Side-chain edits in a minibinder against a bacterial cytidyltransferase-like protein

The target is a bacterial cytidyltransferase-like domain-containing protein.

Target sequence: MTAPGERPARLGVYPGSFHPLTIAHVAIIDAALQQLDLARLDLSISRAAFDKSHLDAHLGERVDALRRSFTHRLEVGVIVTEHRLIADVARGYDAVVMGADKWHQLHELRFYDGRVSARDAAVASLPDVAVAPRLGWSAPPEHRLHLSPNFEGVSATAVRAGRDEWRAPTGEH

Starting binder sequence: MITEEAEKALKRFFPNAKIKIIKMSEGELEFEIENISEISKDDIRRILSILEFFYLKYLKEKQ

Structure prediction before any mutation:
Amino acid sequence: MTAPGERPARLGVYPGSFHPLTIAHVAIIDAALQQLDLARLDLSISRAAFDKSHLDAHLGERVDALRRSFTHRLEVGVIVTEHRLIADVARGYDAVVMGADKWHQLHELRFYDGRVSARDAAVASLPDVAVAPRLGWSAPPEHRLHLSPNFEGVSATAVRAGRDEWRAPTGEH
Amino acid sequence: MITEEAEKALKRFFPNAKIKIIKMSEGELEFEIENISEISKDDIRRILSILEFFYLKYLKEKQ
């Protein structure tokens, strides 16, 4: 028997490399699922960022590792996208999640062939936007995802450089 | 029913995709996309992600 007033599932997308998965990624995923009322959040890896892989097999291994981190957690999906532009990745989702550094980066005209109107149209096309604050980058209040400030400095780059305590714990999340 | 929820979601997100869920059971998810040649790789991946979500929801509710 179906309860009256059940609302449609809301679906979000979180573009990123997740290489490796960090405690900040996990905190952002959990905050987005809760604060945006999402039934599912797709972690989206761009094939177009292939400068880190010579073969599709390397991308597949990265995707498989990420999926294992969220095994049996139906709220979290992992997909590959052919799109480079966040607005294209986000088309058709109810929400898009990103760090504040990425939020500021997506406004750069170099991604729109220098065309202000193309940039403005792409930004206007975004669904609900949630922005996680990052060290050195503020999240606009109307889009701010609320997190402990302890996560603002956590980065995958630092993990790769040896900051092992910021890597997401092994096992399922 | 979860199959009905899944078909409603797929229709909302991909109104031009002709998707039918044939069977959803503890060992099997069977479905068709009649016009698959008209659907981009990205949309196919998203359709599969939605189907995976509802299948996992189905399995969880059977526990």
């Amino acid at each position: 028997m179906t309860a009256p007033g059940e609302r449609p599932a809301r679906l979000g997308v979180y573009p990123g490399s997740f290489h490796p998965l960090t405690i900040a990624h996990v905190a952002i995923i959990d905050a987005a699922l809760q604060q945006l009322d999402l039934a599912r959040l797709d972690l989206s890896i761009s094939r177009a960022a292939f400068d880190k892989s010579h073969l599709d097999a390397h991308l597949g291994e990265r995707v498989d590792a990420l999926r294992r981190s969220f095994t049996h957690r139906l709220e979290v999906g992992v997909i590959v996208t052919e799109h480079r532009l966040i607005a294209d990745v986000a088309r058709g989702y109810d929400a898009v999640v990103m760090g504040a550094d990425k939020w500021h980066q997506l406004h750069e005209l170099r991604f729109y062939d220098g065309r202000v109107s193309a940039r403005d149209a792409a930004v206007a096309s975004l669904p609900d936007v949630a922005v996680a604050p990052r060290l050195g980058w503020s999240a606009p209040p109307e889009h701010r995802l609320h997190l402990s400030p302890n996560f603002e400095g956590v980065s995958a780059t630092a993990v790769r450089a040896g900051r092992d305590e910021w890597r997401a714990p092994t096992g399922e999340h | 029913m979860i199959t009905e929820e899944a078909e409603k979601a797929l229709k909302r997100f991909f109104p031009n995709a002709k998707i039918k869920i044939i069977k959803m059971s503890e060992g099997e998810l069977e479905f068709e996309i009649e016009n698959i040649s008209e659907i981009s790789k990205d949309d196919i991946r998203r359709i599969l992600s939605i189907l995976e979500f509802f299948y996992l929801k189905y399995l969880k509710e059977k526990q």

Every structure and binding effect described here is predicted by computation rather than measured.

1. Should the binder carry phenylalanine 13 to leucine, arginine 46 to glutamate and serine 49 to arginine, its predicted affinity falls sharply, and no reliable pose emerges. In the starting design, Phe13 rests on target Leu11 and Asp94, Arg46 hydrogen-bonds to the backbone of target Arg91 and Gly92, and Ser49 bonds to target Arg40 and Asp42. Glutamate cannot donate Arg46's bonds, and arginine may crowd the serine's site.

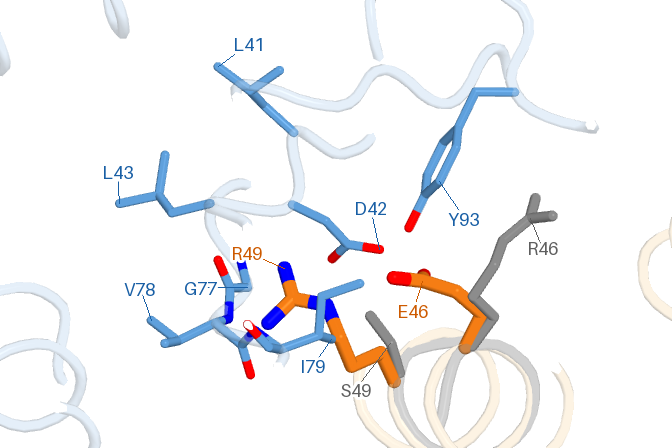
Arginine 46 to glutamate and serine 49 to arginine near target Asp42, Ile79 and Tyr93, with old side chains gray, new ones orange and target residues blue. In every panel, a dashed line is a polar contact in that particular model; only those that persist from model to model count as bonds in the text.

2. What aspartate 42 to leucine and arginine 46 to tryptophan do, basically, is greatly reduce predicted binding. Binder Asp42 normally hydrogen-bonds to target Thr81 and the Glu82 backbone, which a leucine side chain cannot do. Tryptophan's bulk may also fit poorly, but the placement is too uncertain to tell.

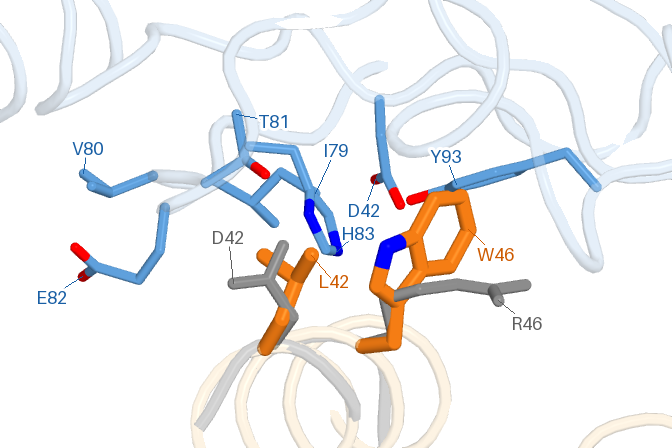
Aspartate 42 to leucine and arginine 46 to tryptophan, with target Thr81, Glu82, His83 and Tyr93.

3. Given threonine 3 to valine and arginine 45 to tyrosine, the model expects much diminished binding and finds no dependable pose. Binder Thr3 has no lasting target contact. Arg45 forms a salt bridge with target Glu82 but also lies near the like-charged target Arg47, so tyrosine removes both an attraction and a repulsion.

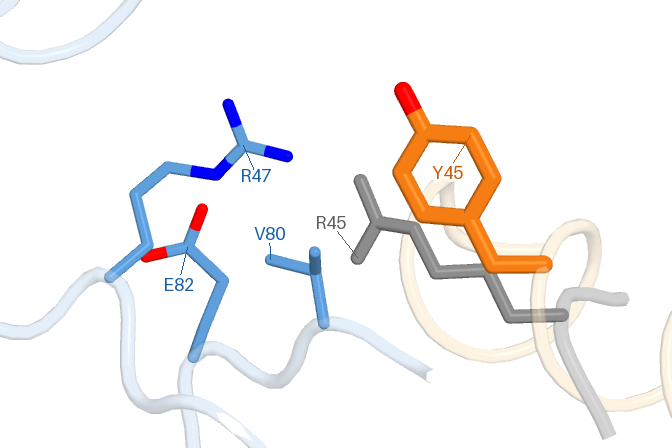
Arginine 45 to tyrosine, with target Arg47, Val80 and Glu82.

4. For phenylalanine 13 to lysine, arginine 46 to glutamate and phenylalanine 53 to tyrosine, the model expects binding to fall steeply. The pose is again uncertain. Lysine puts a charge where a ring met target Leu11, and glutamate probably suits the target's backbone oxygens poorly. Any effect at binder position 53, beside target Ala39, Arg40 and Leu74, is masked.

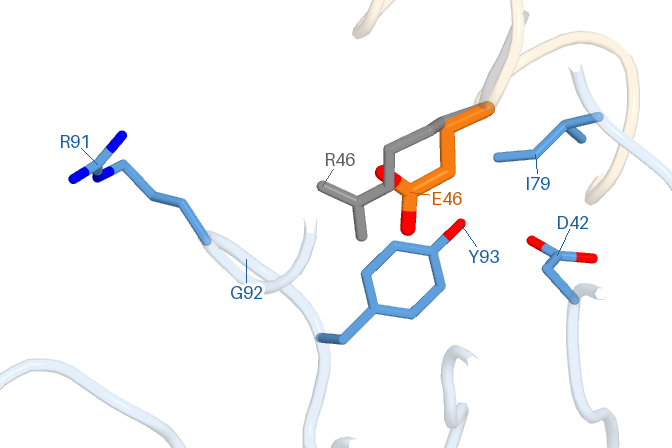
Arginine 46 to glutamate, with target Arg91, Gly92 and Tyr93.

5. The predicted effect of arginine 12 to aspartate and arginine 46 to histidine is strongly unfavorable, with no convincing placement. Binder Arg12 bonds to the backbone of target Ala9 and pairs with target Asp94, which aspartate would repel. Histidine may be too short for Arg46's bonds. The starting design remains the best so far.

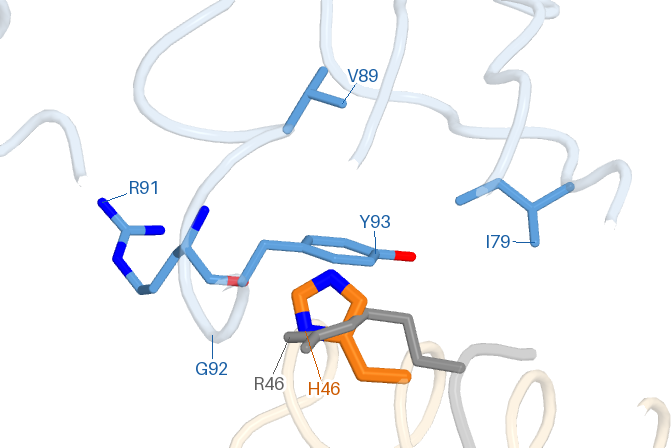
Arginine 46 to histidine, with target Val89, Arg91, Gly92 and Tyr93.

6. Should the binder carry phenylalanine 13 to leucine, arginine 45 to tyrosine and arginine 46 to lysine, its predicted affinity rises. Leu13 keeps the contact with target Leu11 and adds Gly92. Tyr45 only grazes the target, giving up both the salt bridge and the repulsion. Lys46 bonds to the backbone of target Asp88, Val89 and Arg91, whose carbonyls plausibly suit its compact charged tip despite Arg91's positive charge. No edit is isolated, and all three carry forward in the best design so far.

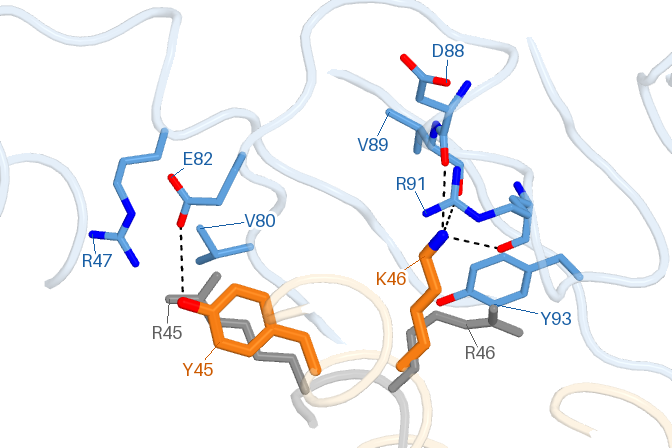
Arginine 45 to tyrosine and arginine 46 to lysine, with target Val80, Glu82, Asp88, Val89 and Arg91.

7. What glycine 27 to aspartate, tyrosine 45 to arginine and lysine 46 to arginine do is reduce predicted binding. Binder position 27 stays clear of the target. Arg45 again approaches target Arg47, now without a salt bridge, and Arg46 trades the backbone bonds for contacts with target Ile79 and Tyr93. Leu13 alone therefore seems unlikely to explain the previous gain.

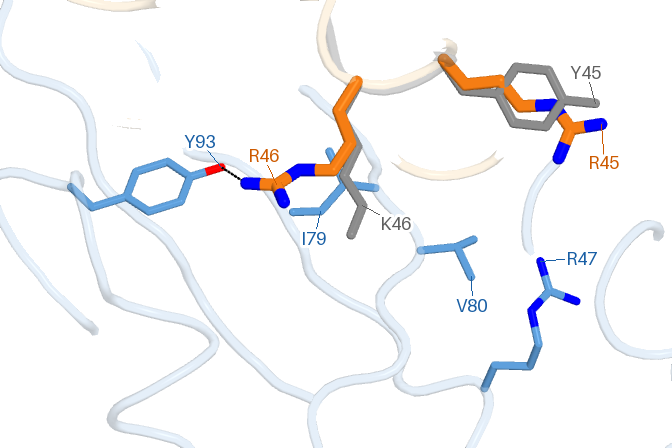
Tyrosine 45 and lysine 46 each to arginine, with target Arg47, Ile79, Val80 and Tyr93.

8. Given arginine 12 to tyrosine, serine 40 to isoleucine and lysine 41 to asparagine, the model expects greatly diminished binding. Tyr12 reaches target Arg7 and Pro8 but gives up the Ala9 bond and Asp94 salt bridge. That loss is the likeliest cause, since binder positions 40 and 41 have little contact before or after.

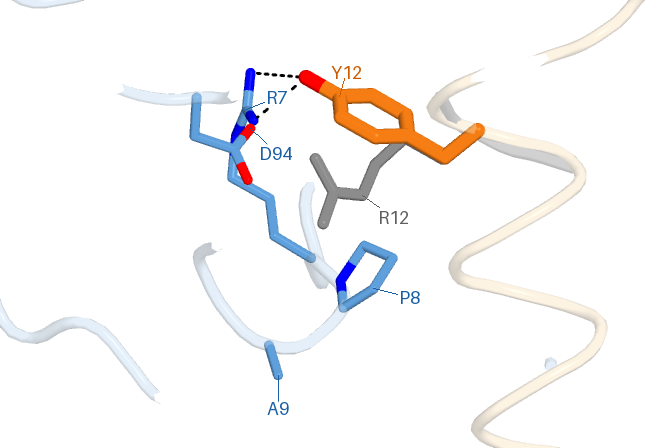
Arginine 12 to tyrosine, with target Arg7, Pro8, Ala9 and Asp94.

9. For aspartate 42 to proline and tyrosine 45 to methionine, the model expects binding to fall a long way. Pro42 loses the hydrogen bonds to target Thr81 and Glu82 and only brushes the surface, while Met45 makes no lasting contact. Proline may also disturb the binder's second helix.

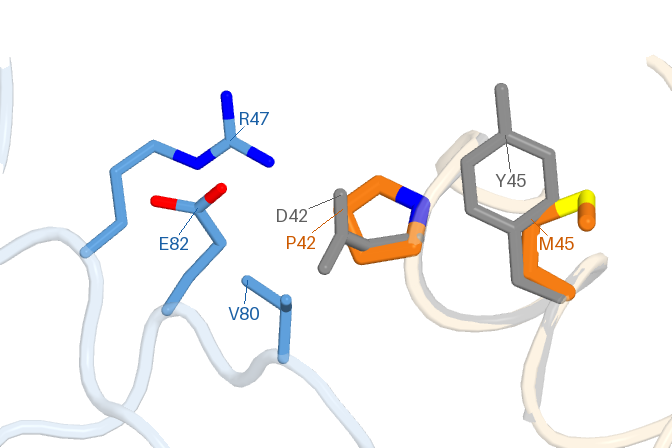
Aspartate 42 to proline and tyrosine 45 to methionine, with target Arg47, Val80 and Glu82.

10. The predicted effect of leucine 13 to lysine, lysine 46 to alanine and leucine 56 to glutamine is unfavorable, and the binder shifts. Ala46 touches target Ile79 but loses lysine's backbone bonds. Lys13 leaves target Leu11 and bonds to the Val89 backbone instead, apparently an incomplete replacement. Gln56 still meets target Leu74.

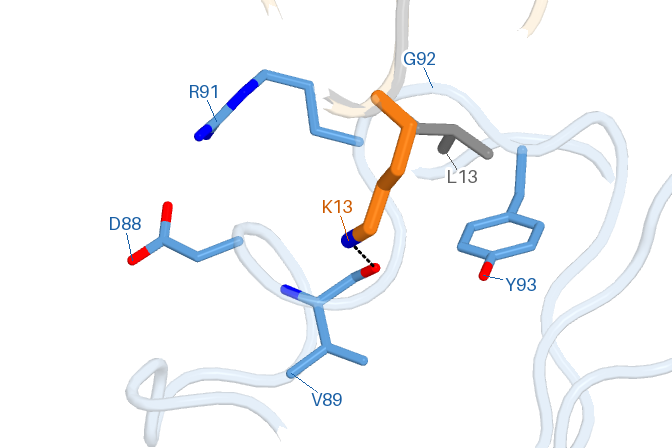
Leucine 13 to lysine, with target Val89, Gly92 and Tyr93.

11. Should the binder carry glutamate 5 to valine, glutamate 52 to glutamine and lysine 57 to histidine, its predicted affinity drops sharply. Neutral Gln52 loses the salt bridge to target Arg40, which may explain why the pose moves. Val5 gains only a faint contact with target Ala9, and His57 loses one with target Leu74.

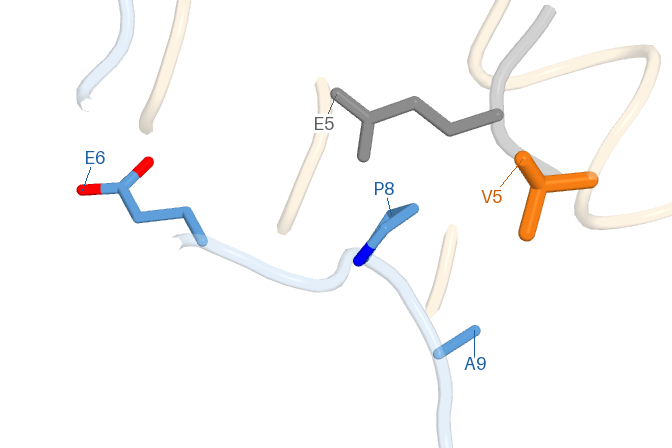
Glutamate 5 to valine, with target Glu6, Pro8 and Ala9.

12. What aspartate 42 to glutamate and phenylalanine 53 to tyrosine do is greatly weaken predicted binding. Glu42 keeps most of aspartate's contacts but loses the hydrogen bond to target Thr81, perhaps because it is one carbon longer. Tyr53 lies against the same target residues as phenylalanine.

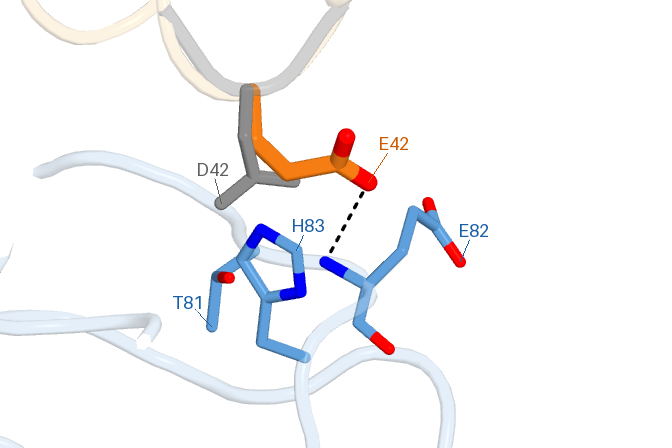
Aspartate 42 to glutamate, with target Thr81, Glu82 and His83.

13. Given aspartate 42 to methionine, isoleucine 50 to leucine and phenylalanine 53 to methionine, the model expects far weaker binding and cannot place the binder reliably. Methionine cannot match binder Asp42's hydrogen bonding. The other edits reshape the nonpolar surfaces that met target Leu11 and Leu74, so any of the three could contribute.

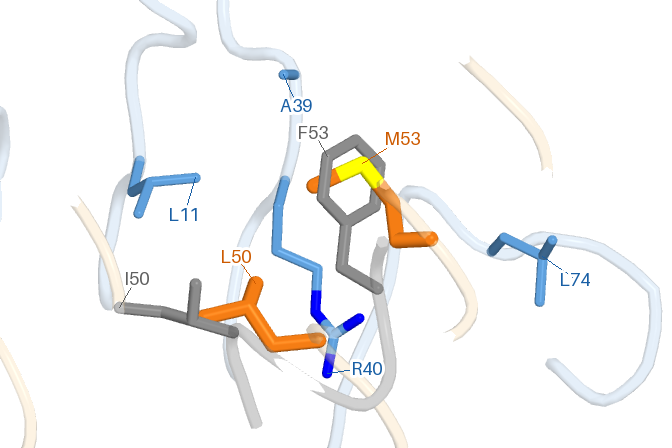
Isoleucine 50 to leucine and phenylalanine 53 to methionine, with target Leu11, Ala39, Arg40 and Leu74.

14. For glutamate 5 to alanine, tyrosine 45 to arginine and leucine 56 to aspartate, the model expects binding to fall steeply, leaving no trustworthy pose. Binder Glu5 has no regular contact to lose. Aspartate would put a charge against nonpolar target Leu74, and arginine may restore the repulsion with target Arg47.

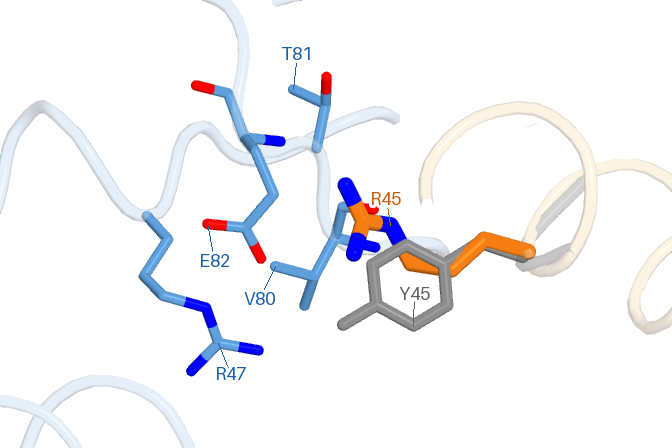
Tyrosine 45 to arginine, with target Arg47, Val80 and Glu82.

15. The predicted effect of methionine 1 to serine and phenylalanine 53 to tyrosine is favorable, and both carry forward in the best design so far. Ser1 stays off the target, Tyr53 keeps the contacts with target Ala39, Arg40 and Leu74, and binder Tyr45 settles against target Glu82. These small differences do not clearly explain the gain. They do show that Tyr53 is tolerated, pointing to Glu42 as the problem in mutant 12.

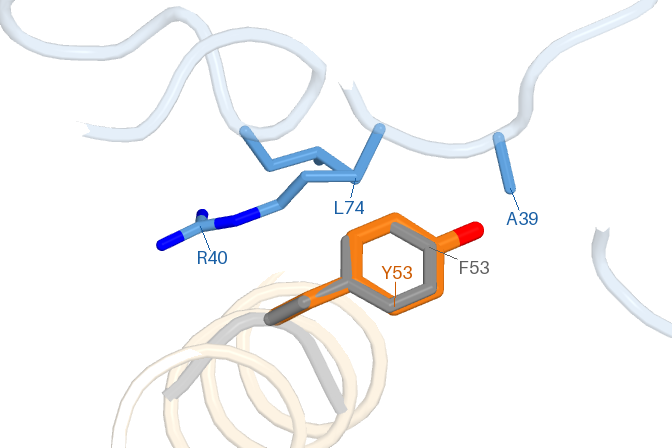
Phenylalanine 53 to tyrosine, with target Ala39, Arg40 and Leu74.

16. Should the binder carry lysine 41 to arginine, lysine 46 to glutamate and serine 49 to proline, its predicted affinity falls sharply, with no credible pose. Lys41 had come to rest on target Glu82, which arginine might also do. More likely causes are the charge reversal at binder position 46 and the proline, which removes Ser49's hydroxyl and may kink the helix.

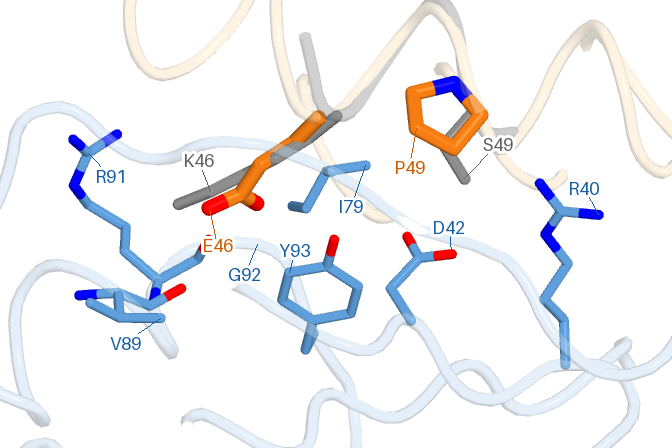
Lysine 46 to glutamate and serine 49 to proline, with target Arg40, Asp42, Val89 and Arg91.

17. What threonine 3 to valine and lysine 8 to glutamate do is greatly reduce predicted binding. Neither position holds a contact with the target, yet the pose shifts, Arg12 loses its bond to target Ala9, and Leu13 leaves target Leu11. An indirect effect on the binder's first helix is possible. Val3 also appears in mutant 3, although it is never tested alone.

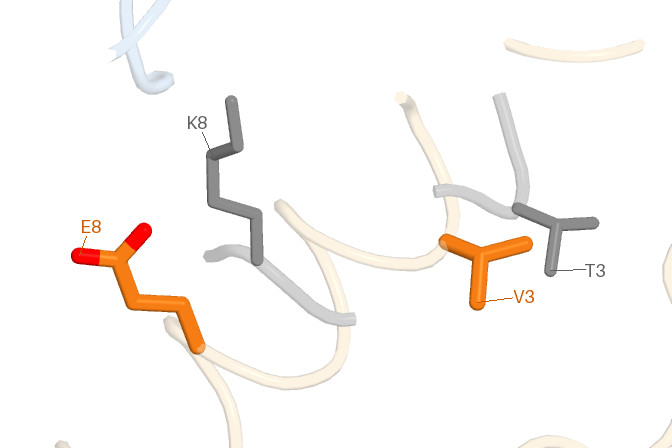
Threonine 3 to valine and lysine 8 to glutamate, with no target residue close enough to draw.

The best design overall is mutant 15, which ranks far above the start and has a confidently predicted interface. It carries Ser1, Leu13, Tyr45, Lys46 and Tyr53.

Final binder sequence: SITEEAEKALKRLFPNAKIKIIKMSEGELEFEIENISEISKDDIYKILSILEYFYLKYLKEKQ

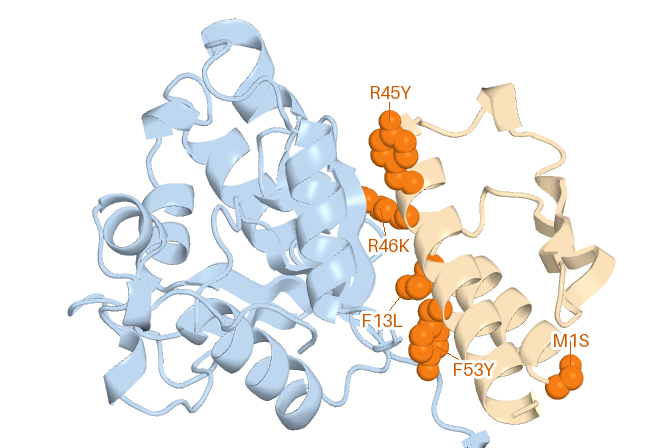
The final complex, with the target pale blue, the binder pale orange and side chains that differ from the start as orange spheres.

The predictions favor a second helix with closely fitted polar groups: Asp42 for target Thr81 and Glu82, Lys46 for the backbone of target Asp88, Val89 and Arg91, small Ser49 for target Arg40 and Asp42, and acidic Glu52 for target Arg40. In the final model, binder Asp43 also pairs with target Arg91, and neutral Tyr45 bonds to target Glu82. On the first helix, positive Arg12 complements target Asp94.

Nonpolar packing completes the interface, with binder Leu13 and Ile50 on target Leu11, and an aromatic ring at 53 joining Leu56 on target Leu74.

Because the edits come in groups, the cautions are inferences. The predictions disfavor replacing binder Asp42, even with glutamate, placing an acid at 46 or 56, losing the charge at 12 or 52, and putting proline in the second helix. Even positions away from the target, such as binder Thr3 and Lys8, cannot be assumed free to change.